A binder for this site on the transcription regulator PadR N-terminal domain-containing protein has to meet several kinds of chemistry at once. The surface is almost entirely helical, with a run of negatively charged glutamates beside a stretch where arginines mix with nonpolar side chains. Covering it displaces water from charged and oily groups alike.

Target sequence: MRLPLLALLARGPAHGYELKQDLEQLLGSAYPQPNVGQIYVTLGRLEKQGLIEGEDVQQSNRPNKKVYHLTESGREALRAWFEEPEDEPRVRDEFFMKLALAPQTGLADQIALINKQRRQYLNTMRNLSKLAAAENRDNRVAQLLIEGAMLHLQADLDWLERCQEELEELE

Starting binder, a 77-residue miniprotein: SEIKRIVRKYRKQMREVRERYRKGEISFEEAIRQLKQIYAEFLAEAKRLPPSAEVAKFVKYFTDDFVYSVDFVEALH

The predicted pose of the binder on its target:
């Protein structure tokens, strides 16, 4: 979340609700987005770190609004972020832990866990299909994000099928 | 066991139908028709086995696979 806010401020000064709206427009509704409160907490941390600067803009009959702009250090952090490829693996999810730990507890059946999980993933897939149909075709980044989410869900369903086959053989 | 072999055989066939539908190679109606046919053939073959707790358990597992396969095709439709 920190780096997307810096990137949006690279386009020019903005305040928190504008940044929230800009992020929603850029990424579409399928991408998880923080609420306004989380955005302001993050902006405060970025300001303490010297990556952005806030300036109060006076308003008649209203509380002042804070407008943020990117600093030199913020620009350098953004450049470094774009230069580094992402390398975080996807094996650290909560379901993987449930599957691995279920035999240790005797409180859950692994096949039942898999069936519940694949039903949930199908519901997510159904919702993403609806979002894809409703998304503006000209927002190509949002369309690619929905496509990526669908591809990852398919990979997760394939993995669950492999798990089911292996675990059933052991029974 | 014989029921496990039968389940593996028909699960593969259901997976193939799901993949063909996902790739756009067959219609929604054709995918549903093929899944129903596979399930009917599974039940006919499983019925020939002597009744046992293991057979009943794996028939239930494959019935869940059939329901899942129909839901999969519907989720992409």
């Amino acid at each position: 979340m920190r780096l997307p806010l810096l990137a949006l401020l690279a386009r020019g000064p903005a305040h928190g609700y504008e940044l929230k709206q800009d992020l929603e427009q850029l990424l579409g509704s399928a991408y998880p987005q923080p609420n306004v409160g989380q955005i302001y907490v993050t902006l405060g941390r970025l300001e303490k770190q010297g990556l952005i600067e806030g300036e109060d803009v006076q308003q008649s009959n209203r509380p002042n609004k804070k407008v943020y702009h990117l600093t030199e250090s913020g620009r350098e952090a953004l450049r470094a972020w774009f230069e580094e490829p992402e390398d975080e693996p996807r094996v650290r999810d909560e379901f993987f832990m449930k599957l691995a730990l279920a035999p240790q507890t005797g409180l859950a059946d692994q096949i039942a866990l898999i069936n519940k999980q694949r039903r949930q993933y199908l519901n997510t897939m159904r919702n993403l299909s609806k979002l894809a149909a409703a998304e503006n075709r000209d927002n190509r980044v949002a369309q690619l994000l929905i496509e990526g989410a669908m591809l990852h869900l398919q990979a997760d369903l394939d993995w669950l099928e492999r798990c089911q086959e292996e675990l059933e053989e052991l029974e | 066991s014989e029921i496990k072999r039968i389940v593996r055989k028909y699960r593969k066939q259901m997976r193939e139908v799901r993949e063909r539908y996902r790739k756009g190679e067959i219609s929604f109606e054709e995918a549903i028709r093929q899944l129903k046919q596979i399930y009917a053939e599974f039940l006919a073959e499983a019925k020939r086995l002597p009744p046992s707790a293991e057979v009943a358990k794996f028939v239930k597992y494959f019935t869940d696979d059939f329901v899942y396969s129909v839901d999969f095709v519907e989720a992409l439709h």

Every structure and every effect on binding described here comes from computation, and none from experiment.

At the start, binder helix 1 lays R8, R11, R15 and R18 along target E161, E165, E168 and E169. Binder helix 3 sets Y61 against target I111, E168 and E171, and Y68 and F72 against target L122 and L157. This design is the current lead, on which each round builds until a better one replaces it.

Round 1 tries R18H, and predicted binding is about the same. The arginine on binder helix 1 forms a salt bridge with target E161, whereas the shorter, mostly neutral histidine finds no lasting partner. Elsewhere, binder Y61 gains a hydrogen bond to target D109, and binder L76 leaves target M125. The bridge seems dispensable, perhaps because binder R15 also pairs with E161. The substitution is not kept.

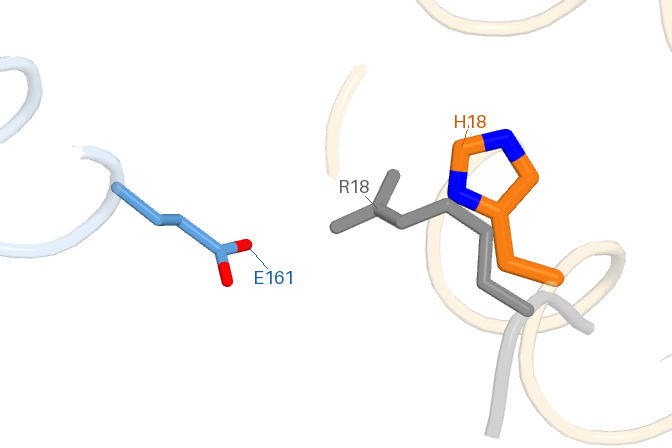
R18H near target E161, with the old side chain in gray, the new one in orange and the target residue in blue. Each close-up shows one of several predicted models, with close polar atoms joined by dashes; the text counts only contacts that most of the models share.

Round 2 combines E19T, Y61V and Y68F, and the design is predicted to bind more tightly. Binder position 19, on helix 1, has no persistent target contact before or after. On helix 3, V61 gives up the tyrosine's packing and its hydrogen bond to target E171, and only grazes target Q164 and E168. F68 drops a hydroxyl but still lies against target R118, L122 and L157.

Among other adjustments, the salt bridge to target E165 passes from binder R15 to R11. The contacts offer no clear explanation for the gain, and no single substitution can be credited. All three are carried forward in the current lead.

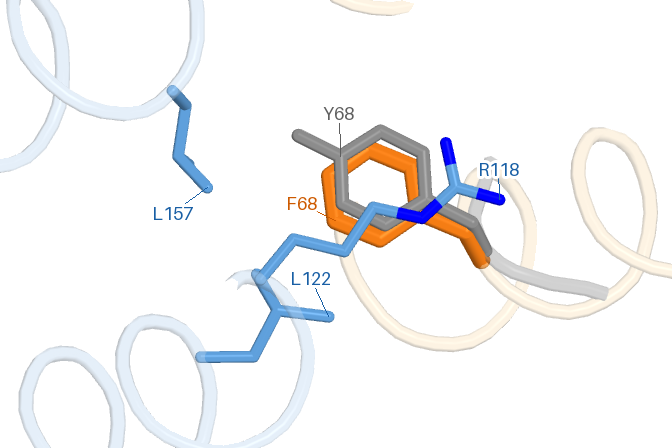
Y68F beside target R118, L122 and L157.

In round 3, R18Q, R22Y and F72W together leave predicted binding essentially unchanged. The binder shifts on the target, and its Q18 loses the bridge to target E161. Binder Y22, on helix 1, keeps a hydrogen bond to target Q154 and now rests against L122, M125 and R126. Binder W72 stays on target L122 but trades Q154 and L157 for R119 and N123. Gains and losses may cancel, and the current lead stands.

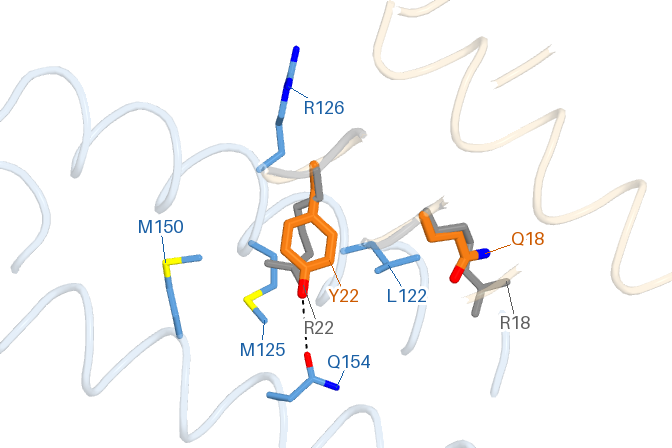
R22Y and R18Q with target L122, M125, R126, M150 and Q154, the old binder superimposed on the new pose.

Round 4 makes R11Y, which is predicted to bind far more weakly. In the current lead, this helix 1 arginine lies against target E161 and E165 and forms salt bridges with E165 and E168. The variant cannot be placed reliably on the target, so its contacts are unknown. A neutral, rigid ring is probably a poor replacement for a flexible cation among carboxylates, and R11 stays.

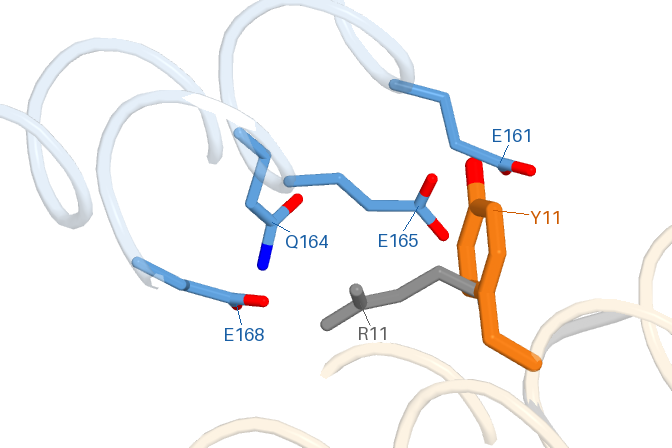
R11Y with target E161, Q164, E165 and E168, the variant overlaid on the earlier design's pose.

Round 5 tests R18L, and the prediction is much weaker binding. The salt-bridging partner of target E161 is removed, and no dependable bound arrangement emerges. Losing that bridge cannot be the whole reason, since histidine, and glutamine in combination, lose it at no evident cost. The position may tolerate polar side chains better than an oily one, though the contacts do not establish this. The leucine is dropped.

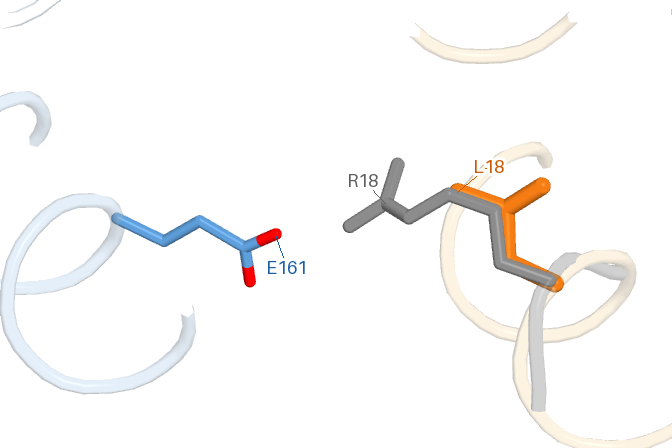
R18L near target E161.

Round 6 brings in R11K, K57R and A75S, giving a design predicted to bind far more weakly. Beforehand, binder R11 pairs with target E165 and E168, while on helix 3 K57 pairs with target E171 and A75 touches target R126. Afterwards, the binder's placement is uncertain. Lysine lacks arginine's broad hydrogen-bonding head, which might matter at position 11, but any of the substitutions could be responsible. Conserving charge evidently does not guarantee the same predicted binding, and none is kept.

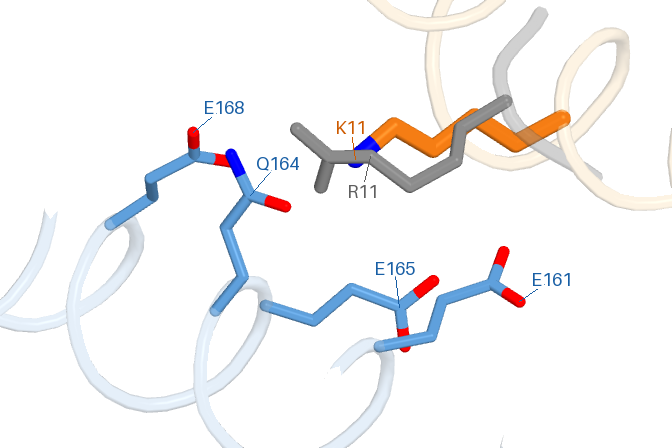
R11K among target E161, Q164, E165 and E168.

With F72E, round 7 is predicted to bind more weakly. The phenylalanine on binder helix 3 covers target L122, Q154 and L157. Glutamate still touches L122 and makes a hydrogen bond to Q154, but both it and binder F68 lose contact with L157. The new bond apparently does not repay the lost nonpolar packing and the cost of putting a charge beside leucine. The current lead is unchanged.

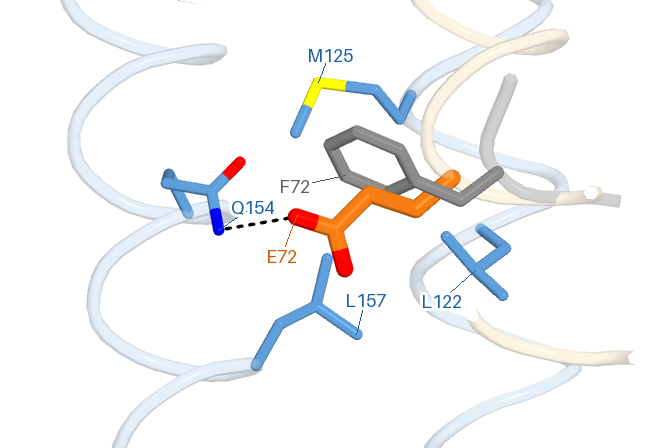
F72E with target L122, M125, Q154 and L157.

Round 8 introduces V61L, with no appreciable change in predicted binding. Valine at this helix 3 position brushes target Q164 and E168, and leucine only skims target I111 and E168. A little more hydrocarbon seems to add no useful packing, so the substitution is not adopted.

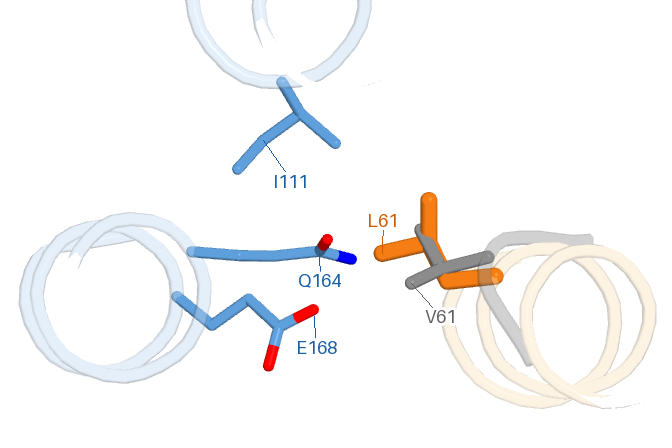
V61L near target I111, Q164 and E168.

Round 9 groups K23R, A53P and D71I, and the result is predicted to bind much more weakly. Binder K23 on helix 1 and A53 on helix 3 have no stable target contact, and binder D71 only just reaches target L122 and R126. These slight contacts do not explain the loss, and the variant yields no trustworthy complex. Proline can disturb a helix, and isoleucine might alter the edge of the interface, but neither is tested alone. All three are discarded.

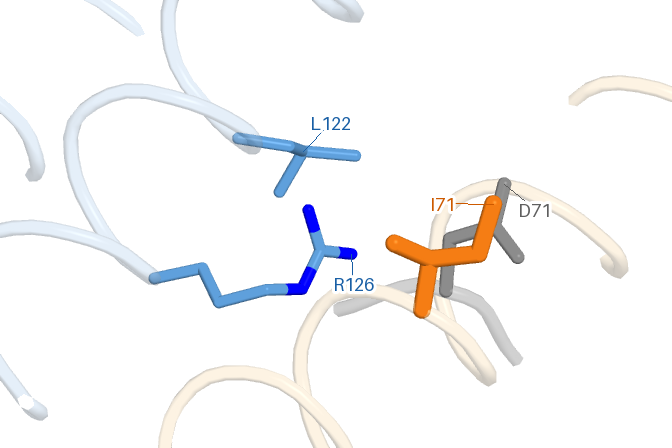
D71I beside target L122 and R126.

Round 10 makes F68E, and predicted binding falls sharply. The binder's ring on helix 3 sits against target R118, L122 and L157, whereas the glutamate variant has no well-defined position on the target. A nearby arginine might seem to invite an acid, but R118 already pairs with binder D65, and leucines offer a carboxylate nothing in exchange for its water. That mismatch is the likely cause, and F68 is retained.

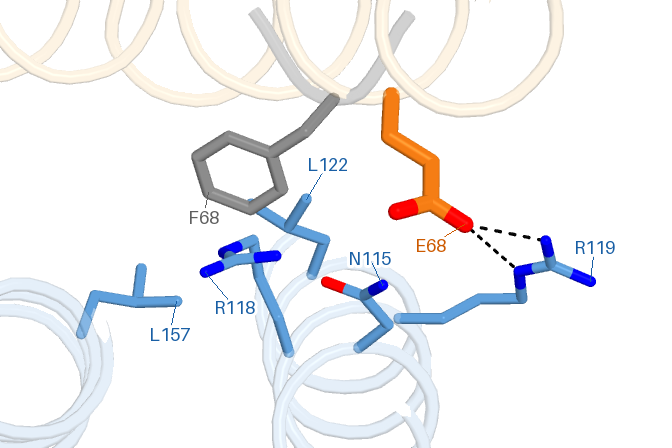
F68E with target N115, R118, R119, L122 and L157.

The substitution in round 11, F68V, is predicted to bind more weakly. Valine touches target N115 and R118 but loses the ring's contacts with L122 and L157. The binder also moves: its R8 loses the bridge to target E169, and its R11 gains one to target D109. Being nonpolar seems insufficient here without the reach to meet the leucines. The current lead stays as it is.

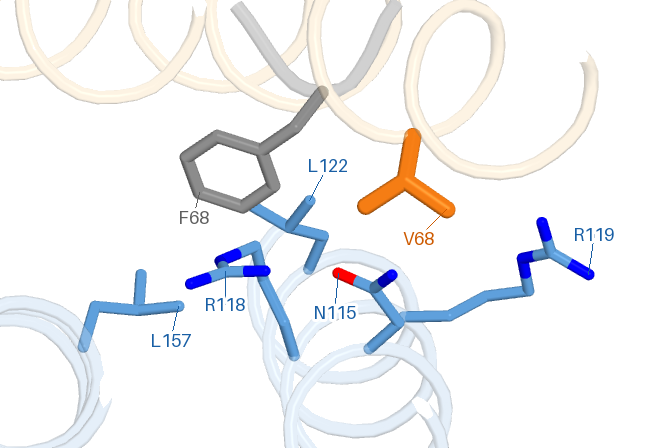
F68V with target N115, R118, R119, L122 and L157.

Round 12 tries F68A, a variant predicted to bind far more weakly. Only a methyl group replaces the side chain that spans target R118, L122 and L157, and no reliable complex is obtained. Alanine is rejected. Across the series, the aromatic residues are accommodated, valine does worse and alanine much worse, which suggests that this position depends on a large nonpolar face.

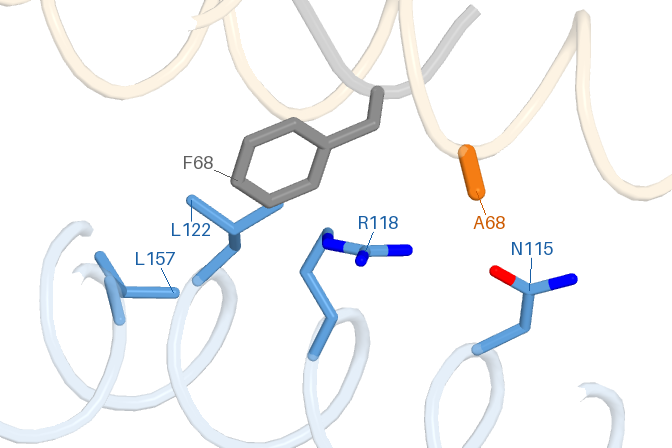
F68A with target N115, R118, L122 and L157.

Round 13 applies R8H, R15D and A75D, and the design is predicted to bind much more weakly. In the current lead, binder R8 and R15 form salt bridges with target E169 and E161 respectively, and binder A75 rests on target R126. The variant's contacts cannot be assigned with confidence. Removing positive charges from helix 1 and adding an acid opposite the glutamates plausibly turns attraction into repulsion, although the effect of A75D cannot be separated out. The set is not kept.

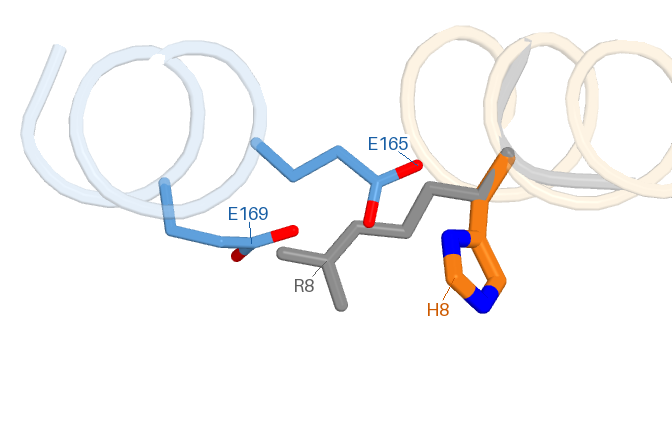
R8H near target E165 and E169, the variant overlaid on the earlier design's pose.

Round 14 makes F72Y, which is predicted to bind more tightly. The helix 3 ring keeps its packing against target L122, Q154 and L157, and the tyrosine adds a hydrogen bond to Q154. Binder D64 also comes into contact with target N115. Glutamate at position 72 bonds to Q154 too, so the advantage of tyrosine probably lies in adding that bond while preserving the ring. This design becomes the current lead.

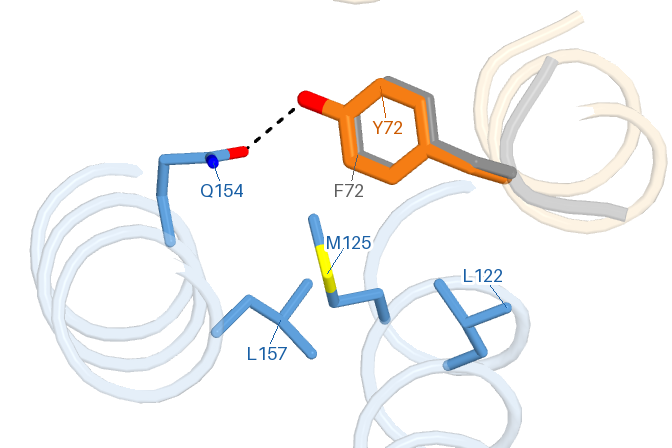
F72Y with target L122, M125, Q154 and L157.

In round 15, V61R gives tighter predicted binding. Where valine makes only glancing contact with target Q164 and E168, arginine extends from helix 3 to lie against target I111 and E168 and form salt bridges with E168 and E171. It thus restores packing like that of the original tyrosine and adds a complementary charge. Since leucine makes little difference here, length and charge together are the likely benefit. The substitution is kept.

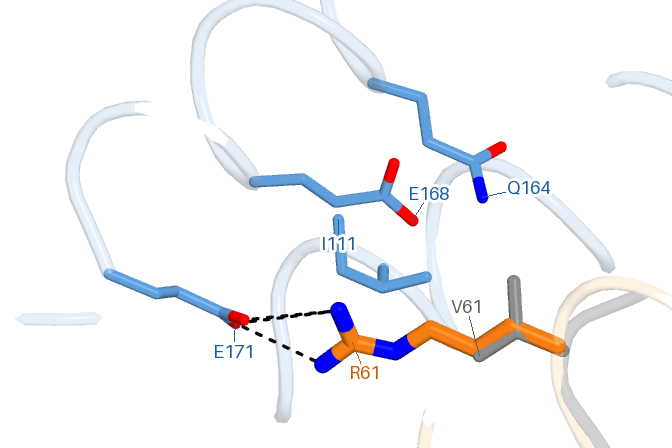
V61R with target I111, Q164, E168 and E171.

The round 15 design is the best overall. It differs from the start by E19T, Y61R, Y68F and F72Y, its interface is modelled with confidence, and it is predicted to bind far more tightly than the starting binder.

Final sequence: SEIKRIVRKYRKQMREVRTRYRKGEISFEEAIRQLKQIYAEFLAEAKRLPPSAEVAKFVKRFTDDFVFSVDYVEALH

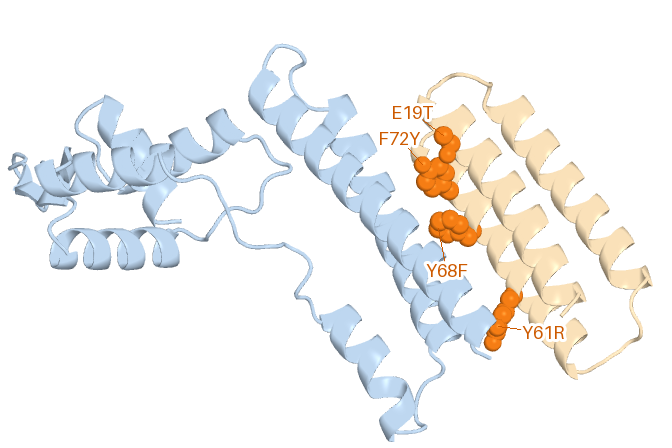
The whole final complex, with the target in pale blue, the binder in pale orange and the side chains that differ from the start as orange spheres.

Against this target, the predictions favor long, positively charged side chains facing the glutamates. Binder R8, R11, R15 and R18 meet target E161, E165, E168 and E169, while binder K57 and R61 cover the end of that run at E168 and E171. Single substitutions support arginine most clearly at positions 11 and 61. Position 18 accepts histidine but not leucine.

Over target L122 and L157, the predictions favor aromatic rings: phenylalanine at binder position 68, and at position 72 a tyrosine that can also hydrogen-bond to target Q154. They argue against an acid at either position, a small side chain at 68 and tyrosine at 11. Less directly, they also argue against stripping positive charge from the face of helix 1 that meets the glutamates.